User: How can a binder cover a helical surface where hydrophobic side chains lie among lysines, arginines and glutamates? The target is a bacterial four helix bundle protein, and the binder is a 77-residue minibinder.

Target sequence: MKTAVRDYKELIAYQKSYELTILIYRLTETFPKEEIYGLTSQIRRAAVSIPSNIAEGFMRGAKEYAQFLKIALGSAAEVETQLSLSKDLGYCKSEDFITAQALTTEVLRLLASYIKRVNERLNTSKKNK

Starting binder: GDDALAAKVKEYAGLLKFWESKDYRKFEKKAKKKFKKGKKARKAAGEEDSMDTLFEEIKEEIKEEKRVFKKWLKRNQ

Expert: It has to bury nonpolar surface while leaving charged groups with either water or a partner. The structures and outcomes here all come from computation, with no affinity measured. Each variant carries one swap in the binder and is compared with the reference, the best design so far.

User: Does lysine 32 to glutamate do anything to binding?

Expert: Yes, it is predicted to strengthen it. Lys32, on the binder's second helix, only grazes target Arg117 and Glu120. Glu32 forms salt bridges with target Lys116 and Arg117, which probably outweigh the like charge of nearby Glu120. Elsewhere, binder Leu16 gains packing on target Gln101, and binder Glu57 loses packing on target Arg121. This variant becomes the reference.

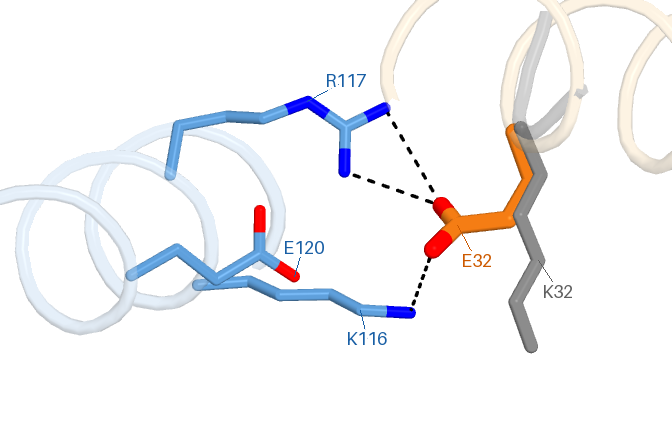
Lysine 32 to glutamate, with the old side chain in gray, the new one in orange, and target Lys116, Arg117 and Glu120 in blue. The close-ups each come from a single predicted structure, whose polar contacts are dashed; only those that persist from model to model count as bonds in the text.

User: How should leucine 16 to phenylalanine rank?

Expert: Far below the reference in predicted binding. Leu16, on the binder's first helix, rests against target Gln101 and Ala102. With phenylalanine, the binder cannot be placed reliably, so there are no new contacts to explain the loss.

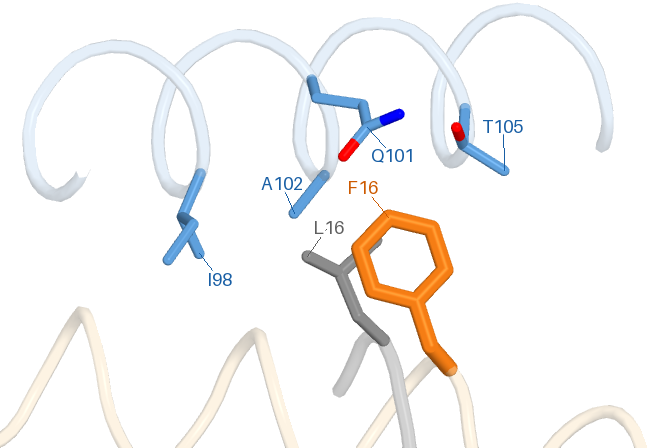
Leucine 16 to phenylalanine, beside target Ile98, Gln101, Ala102 and Thr105.

User: Suppose the swap is leucine 16 to alanine. Is binding predicted to drop?

Expert: Yes, sharply. No dependable arrangement of the complex emerges. A methyl group may be too short to replace leucine's packing against target Gln101 and Ala102.

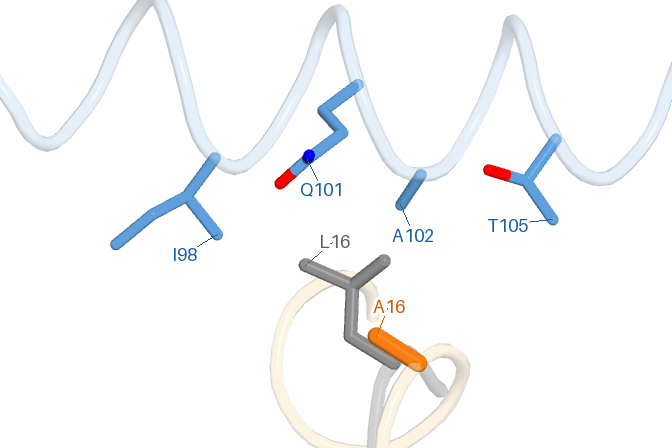
Leucine 16 to alanine, with target Gln101 and Ala102.

User: Does leucine 16 to serine make a better binder?

Expert: No, it is predicted to make a much poorer one. The binder's placement is again uncertain. Small, polar serine presumably lacks the nonpolar surface that leucine lays against the target helix.

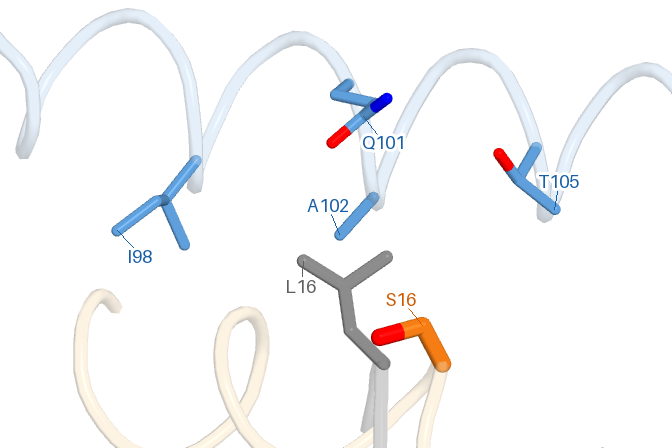
Leucine 16 to serine, near target Gln101 and Ala102.

User: Is arginine 42 to tyrosine predicted to be an improvement?

Expert: No, it is roughly equal. Arg42, on the binder's second helix, sits near the like charge of target Arg121. Tyrosine removes that pairing but only brushes Arg121, with no evident net benefit. Arg42 stays.

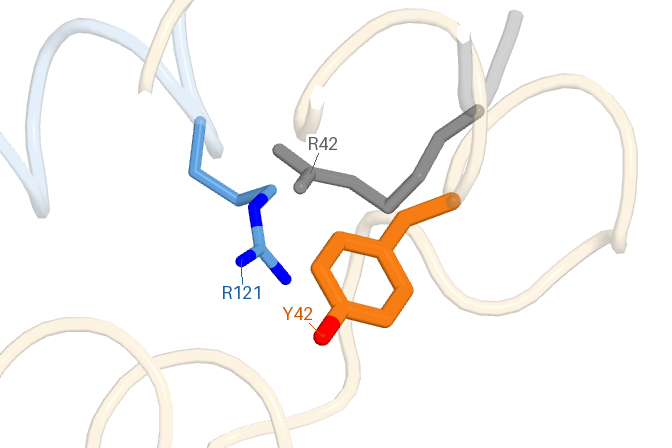
Arginine 42 to tyrosine, beside target Arg121.

User: Does leucine 16 to lysine affect binding at all?

Expert: Yes, it greatly weakens predicted binding. There is no trustworthy structure to inspect, but a charged amine plausibly suits the spot beside target Gln101 and Ala102 less well than leucine's branched hydrocarbon.

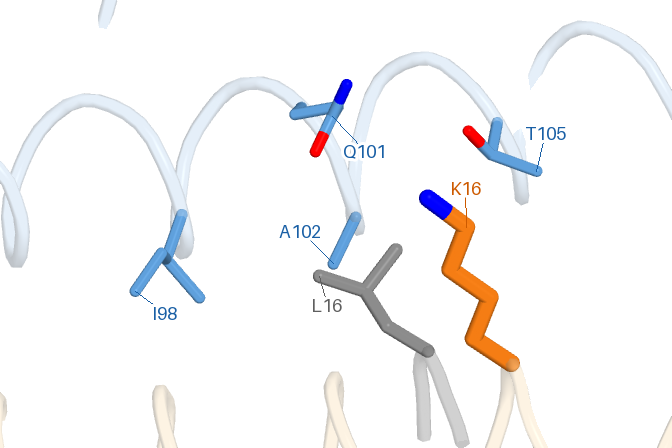
Leucine 16 to lysine, with target Gln101 and Ala102.

User: Where does arginine 42 to methionine rank?

Expert: Below the reference, by prediction. Methionine replaces the like-charge pairing with packing against target Arg121. That looks favorable, so the contacts do not explain the decline. Neither neutral replacement at this position helps.

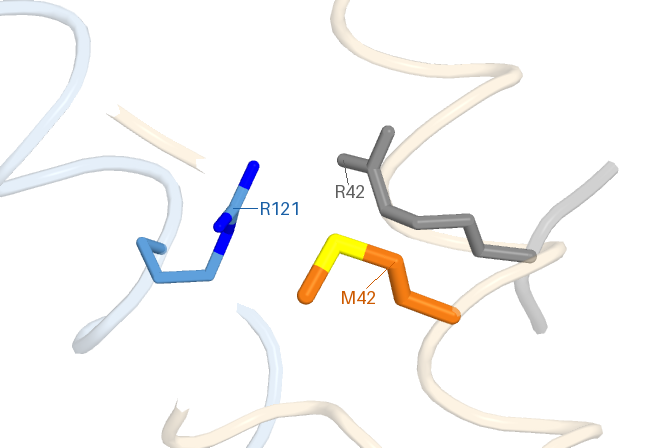
Arginine 42 to methionine, next to target Arg121.

User: With isoleucine 62 to tyrosine, is binding expected to fall?

Expert: No, it is expected to rise. Ile62, on the binder's third helix, lies against target Ile12 and Leu110. Tyrosine keeps the Ile12 contact, leans on target Glu106 and hydrogen-bonds to it, which an isoleucine side chain cannot do. Binder Lys66 also gains a salt bridge to Glu106. These polar links probably account for the gain, and Tyr62 joins Glu32 in the reference.

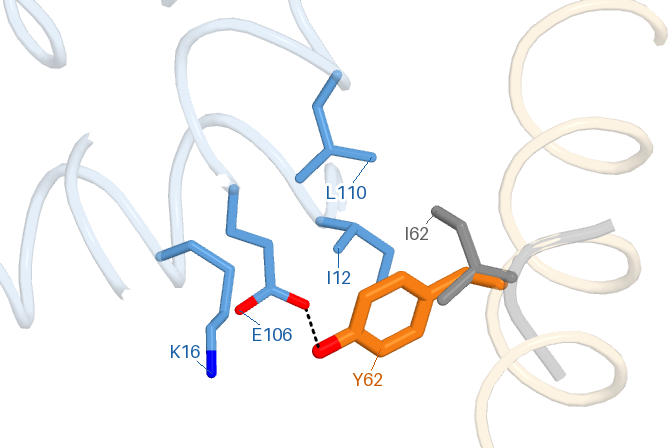
Isoleucine 62 to tyrosine, among target Ile12, Lys16, Glu106 and Leu110.

User: Is the leucine 16 to tyrosine variant a better binder than this reference?

Expert: No, it is modelled as a poorer one. Tyrosine retains leucine's contacts with target Gln101 and Ala102, adds packing on target Thr105, and hydrogen-bonds to Thr105 and the Gln101 backbone. Binder Glu32 also recovers a salt bridge to target Arg117 that the current reference lacks. The contacts leave the loss unexplained: having more of them does not guarantee a better prediction.

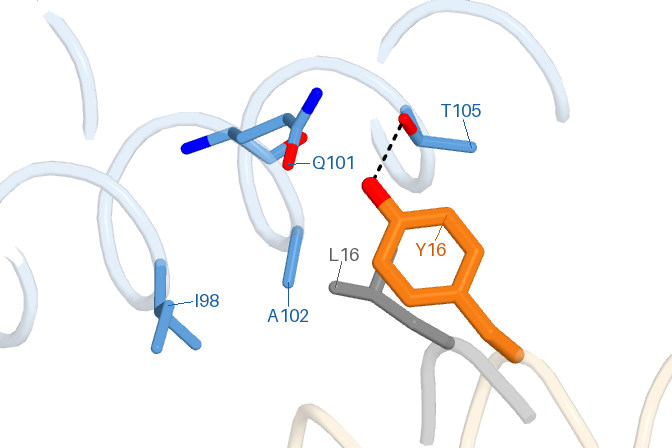
Leucine 16 to tyrosine, alongside target Gln101, Ala102 and Thr105.

User: Would alanine 13 to aspartate improve on the reference?

Expert: No, the predictions are about equal. At this position on the binder's first helix, either residue only skims target Ile98, which may be why a charge is tolerated. A salt bridge between binder Asp52 and target Arg6 disappears without evident cost.

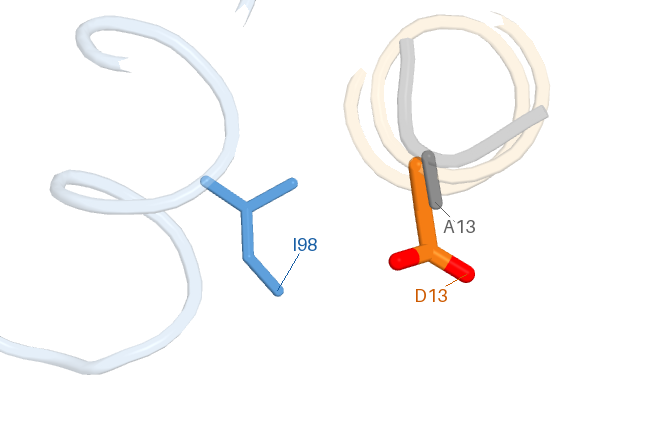
Alanine 13 to aspartate, near target Ile98.

User: Does alanine 13 to isoleucine change binding?

Expert: Not really, it is predicted to be neutral. The larger side chain settles against target Ile98, which alanine hardly reaches, but that contact appears to matter little. Ala13 stays.

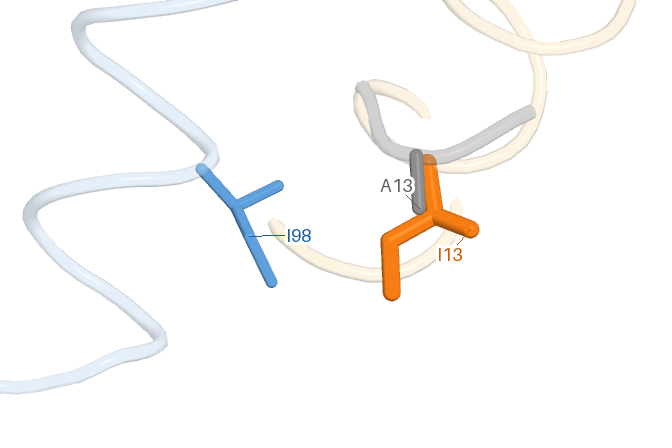
Alanine 13 to isoleucine, with target Ile98.

User: How does isoleucine 58 to leucine rank against the reference?

Expert: Far above it in predicted binding. Ile58, on the binder's third helix, contacts target Tyr114 and Arg117, whereas leucine rests on Tyr114 alone. Target Arg117 trades its salt bridge with binder Glu61 for one with binder Glu32, and binder Met51 gains packing on target Val118.

Leucine and isoleucine are isomers, so shape is the likely cause. Moving the branch one carbon farther from the backbone may let the helices seat better, and leucine generally favors helices more. Leu58 is carried forward.

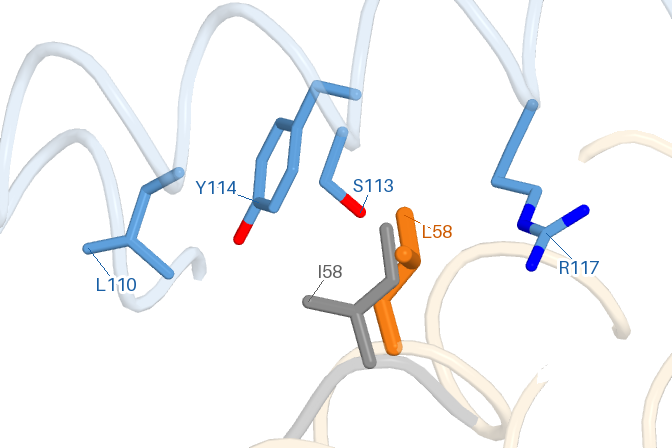
Isoleucine 58 to leucine, among target Leu110, Ser113, Tyr114 and Arg117.

User: Assume aspartate 52 to leucine is introduced. Does predicted binding drop?

Expert: No, it stays level. In this reference, Asp52 on the binder's third helix has no lasting target contact, and leucine merely grazes target Thr3. Binder Lys39 picks up packing on target Thr124, but position 52 itself seems peripheral. The swap is not kept.

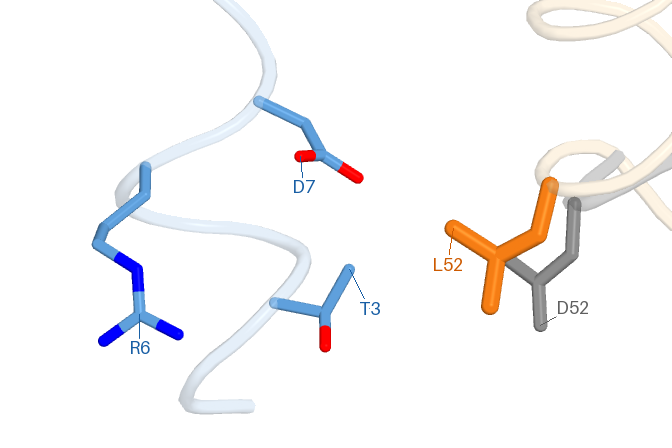
Aspartate 52 to leucine, near target Thr3, Arg6 and Asp7.

User: With Leu58 in place, does tyrosine 62 to isoleucine give a better binder?

Expert: No, a far poorer one is predicted. Both residues contact target Ile12 and Leu110 here, but isoleucine loses the hydrogen bond to target Glu106, and binder Lys66 loses its salt bridge there too. Binder Tyr12 also gives up a hydrogen bond to target Glu19, while binder Glu61 regains its bridge to target Arg117. The reversal supports the inference that the links to Glu106 matter. Tyr62 stays.

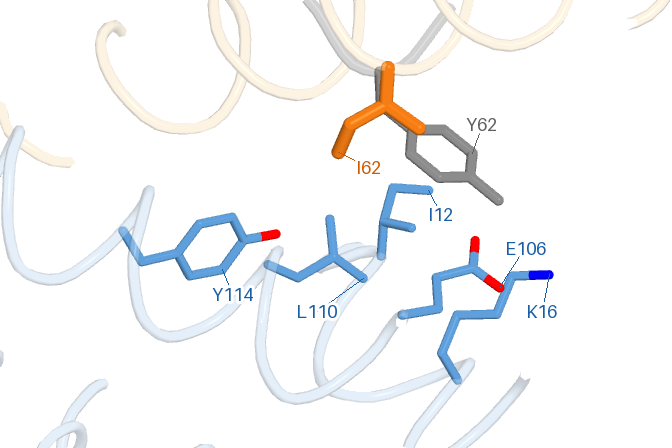
Tyrosine 62 to isoleucine, with target Ile12, Glu106 and Leu110.

User: Is glutamate 48 to arginine expected to be a step forward?

Expert: No, it comes out about the same. Glu48, in a binder loop, lightly touches target Ser125 and Asn128, and arginine finds no steady partner. With so little contact, the charge here probably counts for little.

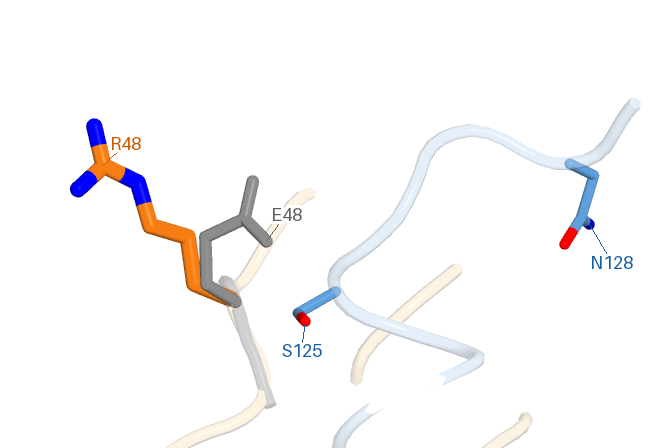
Glutamate 48 to arginine, near target Ser125 and Asn128.

User: Does tryptophan 19 to lysine have any effect?

Expert: Yes, it is predicted to weaken binding greatly. Trp19, on the binder's first helix, spreads across target Thr105, Glu106 and Arg109. Lysine keeps only the Arg109 contact and brings a positive charge beside it, while binder Glu65 ends up near the like charge of target Glu106. Lost packing and repulsion probably both contribute.

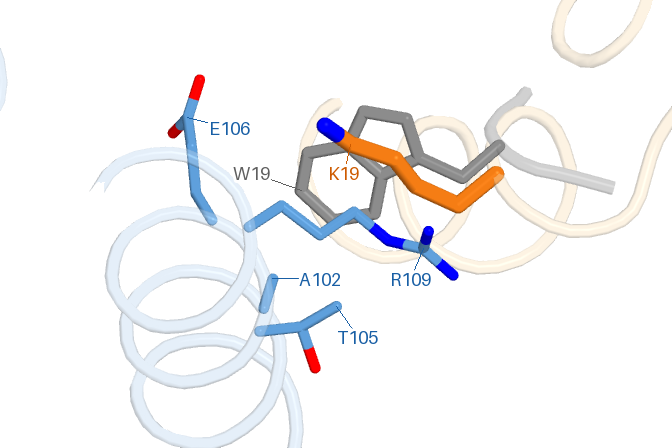
Tryptophan 19 to lysine, beside target Thr105, Glu106 and Arg109.

User: Where should lysine 39 to tyrosine be placed?

Expert: Below the reference in predicted binding. Lys39, on the binder's second helix, scarcely reaches target Thr124, while tyrosine lies against both it and target Arg121. Binder Phe35 also gains contact with Arg121, and binder Glu61 bridges to target Arg117. However, binder Ser50 loses its backbone hydrogen bond with Arg121, so the ring may disturb how that arginine is held.

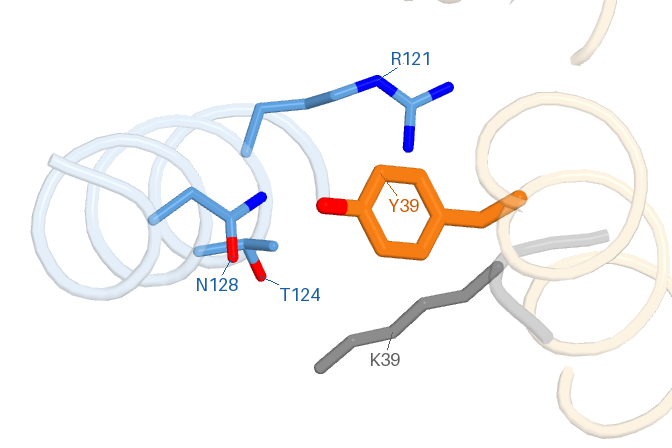
Lysine 39 to tyrosine, with target Arg121, Thr124 and Asn128.

User: Which design ranks highest overall?

Expert: The one combining lysine 32 to glutamate, isoleucine 62 to tyrosine and isoleucine 58 to leucine. It is predicted to bind far better than the start, and its interface is modelled with confidence.

Its sequence: GDDALAAKVKEYAGLLKFWESKDYRKFEKKAEKKFKKGKKARKAAGEEDSMDTLFEELKEEYKEEKRVFKKWLKRNQ

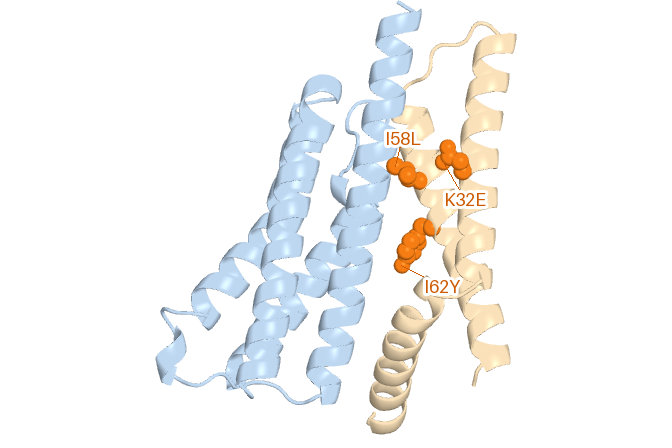
The whole final complex, with the target in pale blue, the binder in pale orange, and the side chains that differ from the start as orange spheres.

User: What does this target want from a binder?

Expert: The predictions favor well-fitted hydrophobic side chains bordered by polar partners for the target's charges. On the binder's first helix, that means Leu16 against target Gln101 and Ala102, and the broad ring of Trp19 across target Thr105, Glu106 and Arg109. On the second, it means an acidic Glu32 facing target Lys116 and Arg117. On the third, it means Leu58 on target Tyr114, and Tyr62, which both packs against target Ile12 and Leu110 and hydrogen-bonds to target Glu106.

Binder Met51, Leu54 and Phe55 add further packing, and binder Ser50, Thr53 and Glu57 make polar contacts with target Arg121, though no variant tests these positions. Binder positions 13, 48 and 52 tolerate the swaps tried but gain nothing.

The predictions disfavor replacing binder Leu16, whether with a small, charged or aromatic residue. They also disfavor lysine at 19, tyrosine at 39, methionine at 42, and isoleucine at 58 or 62. An added contact or a removed like charge is not enough in itself to improve predicted binding.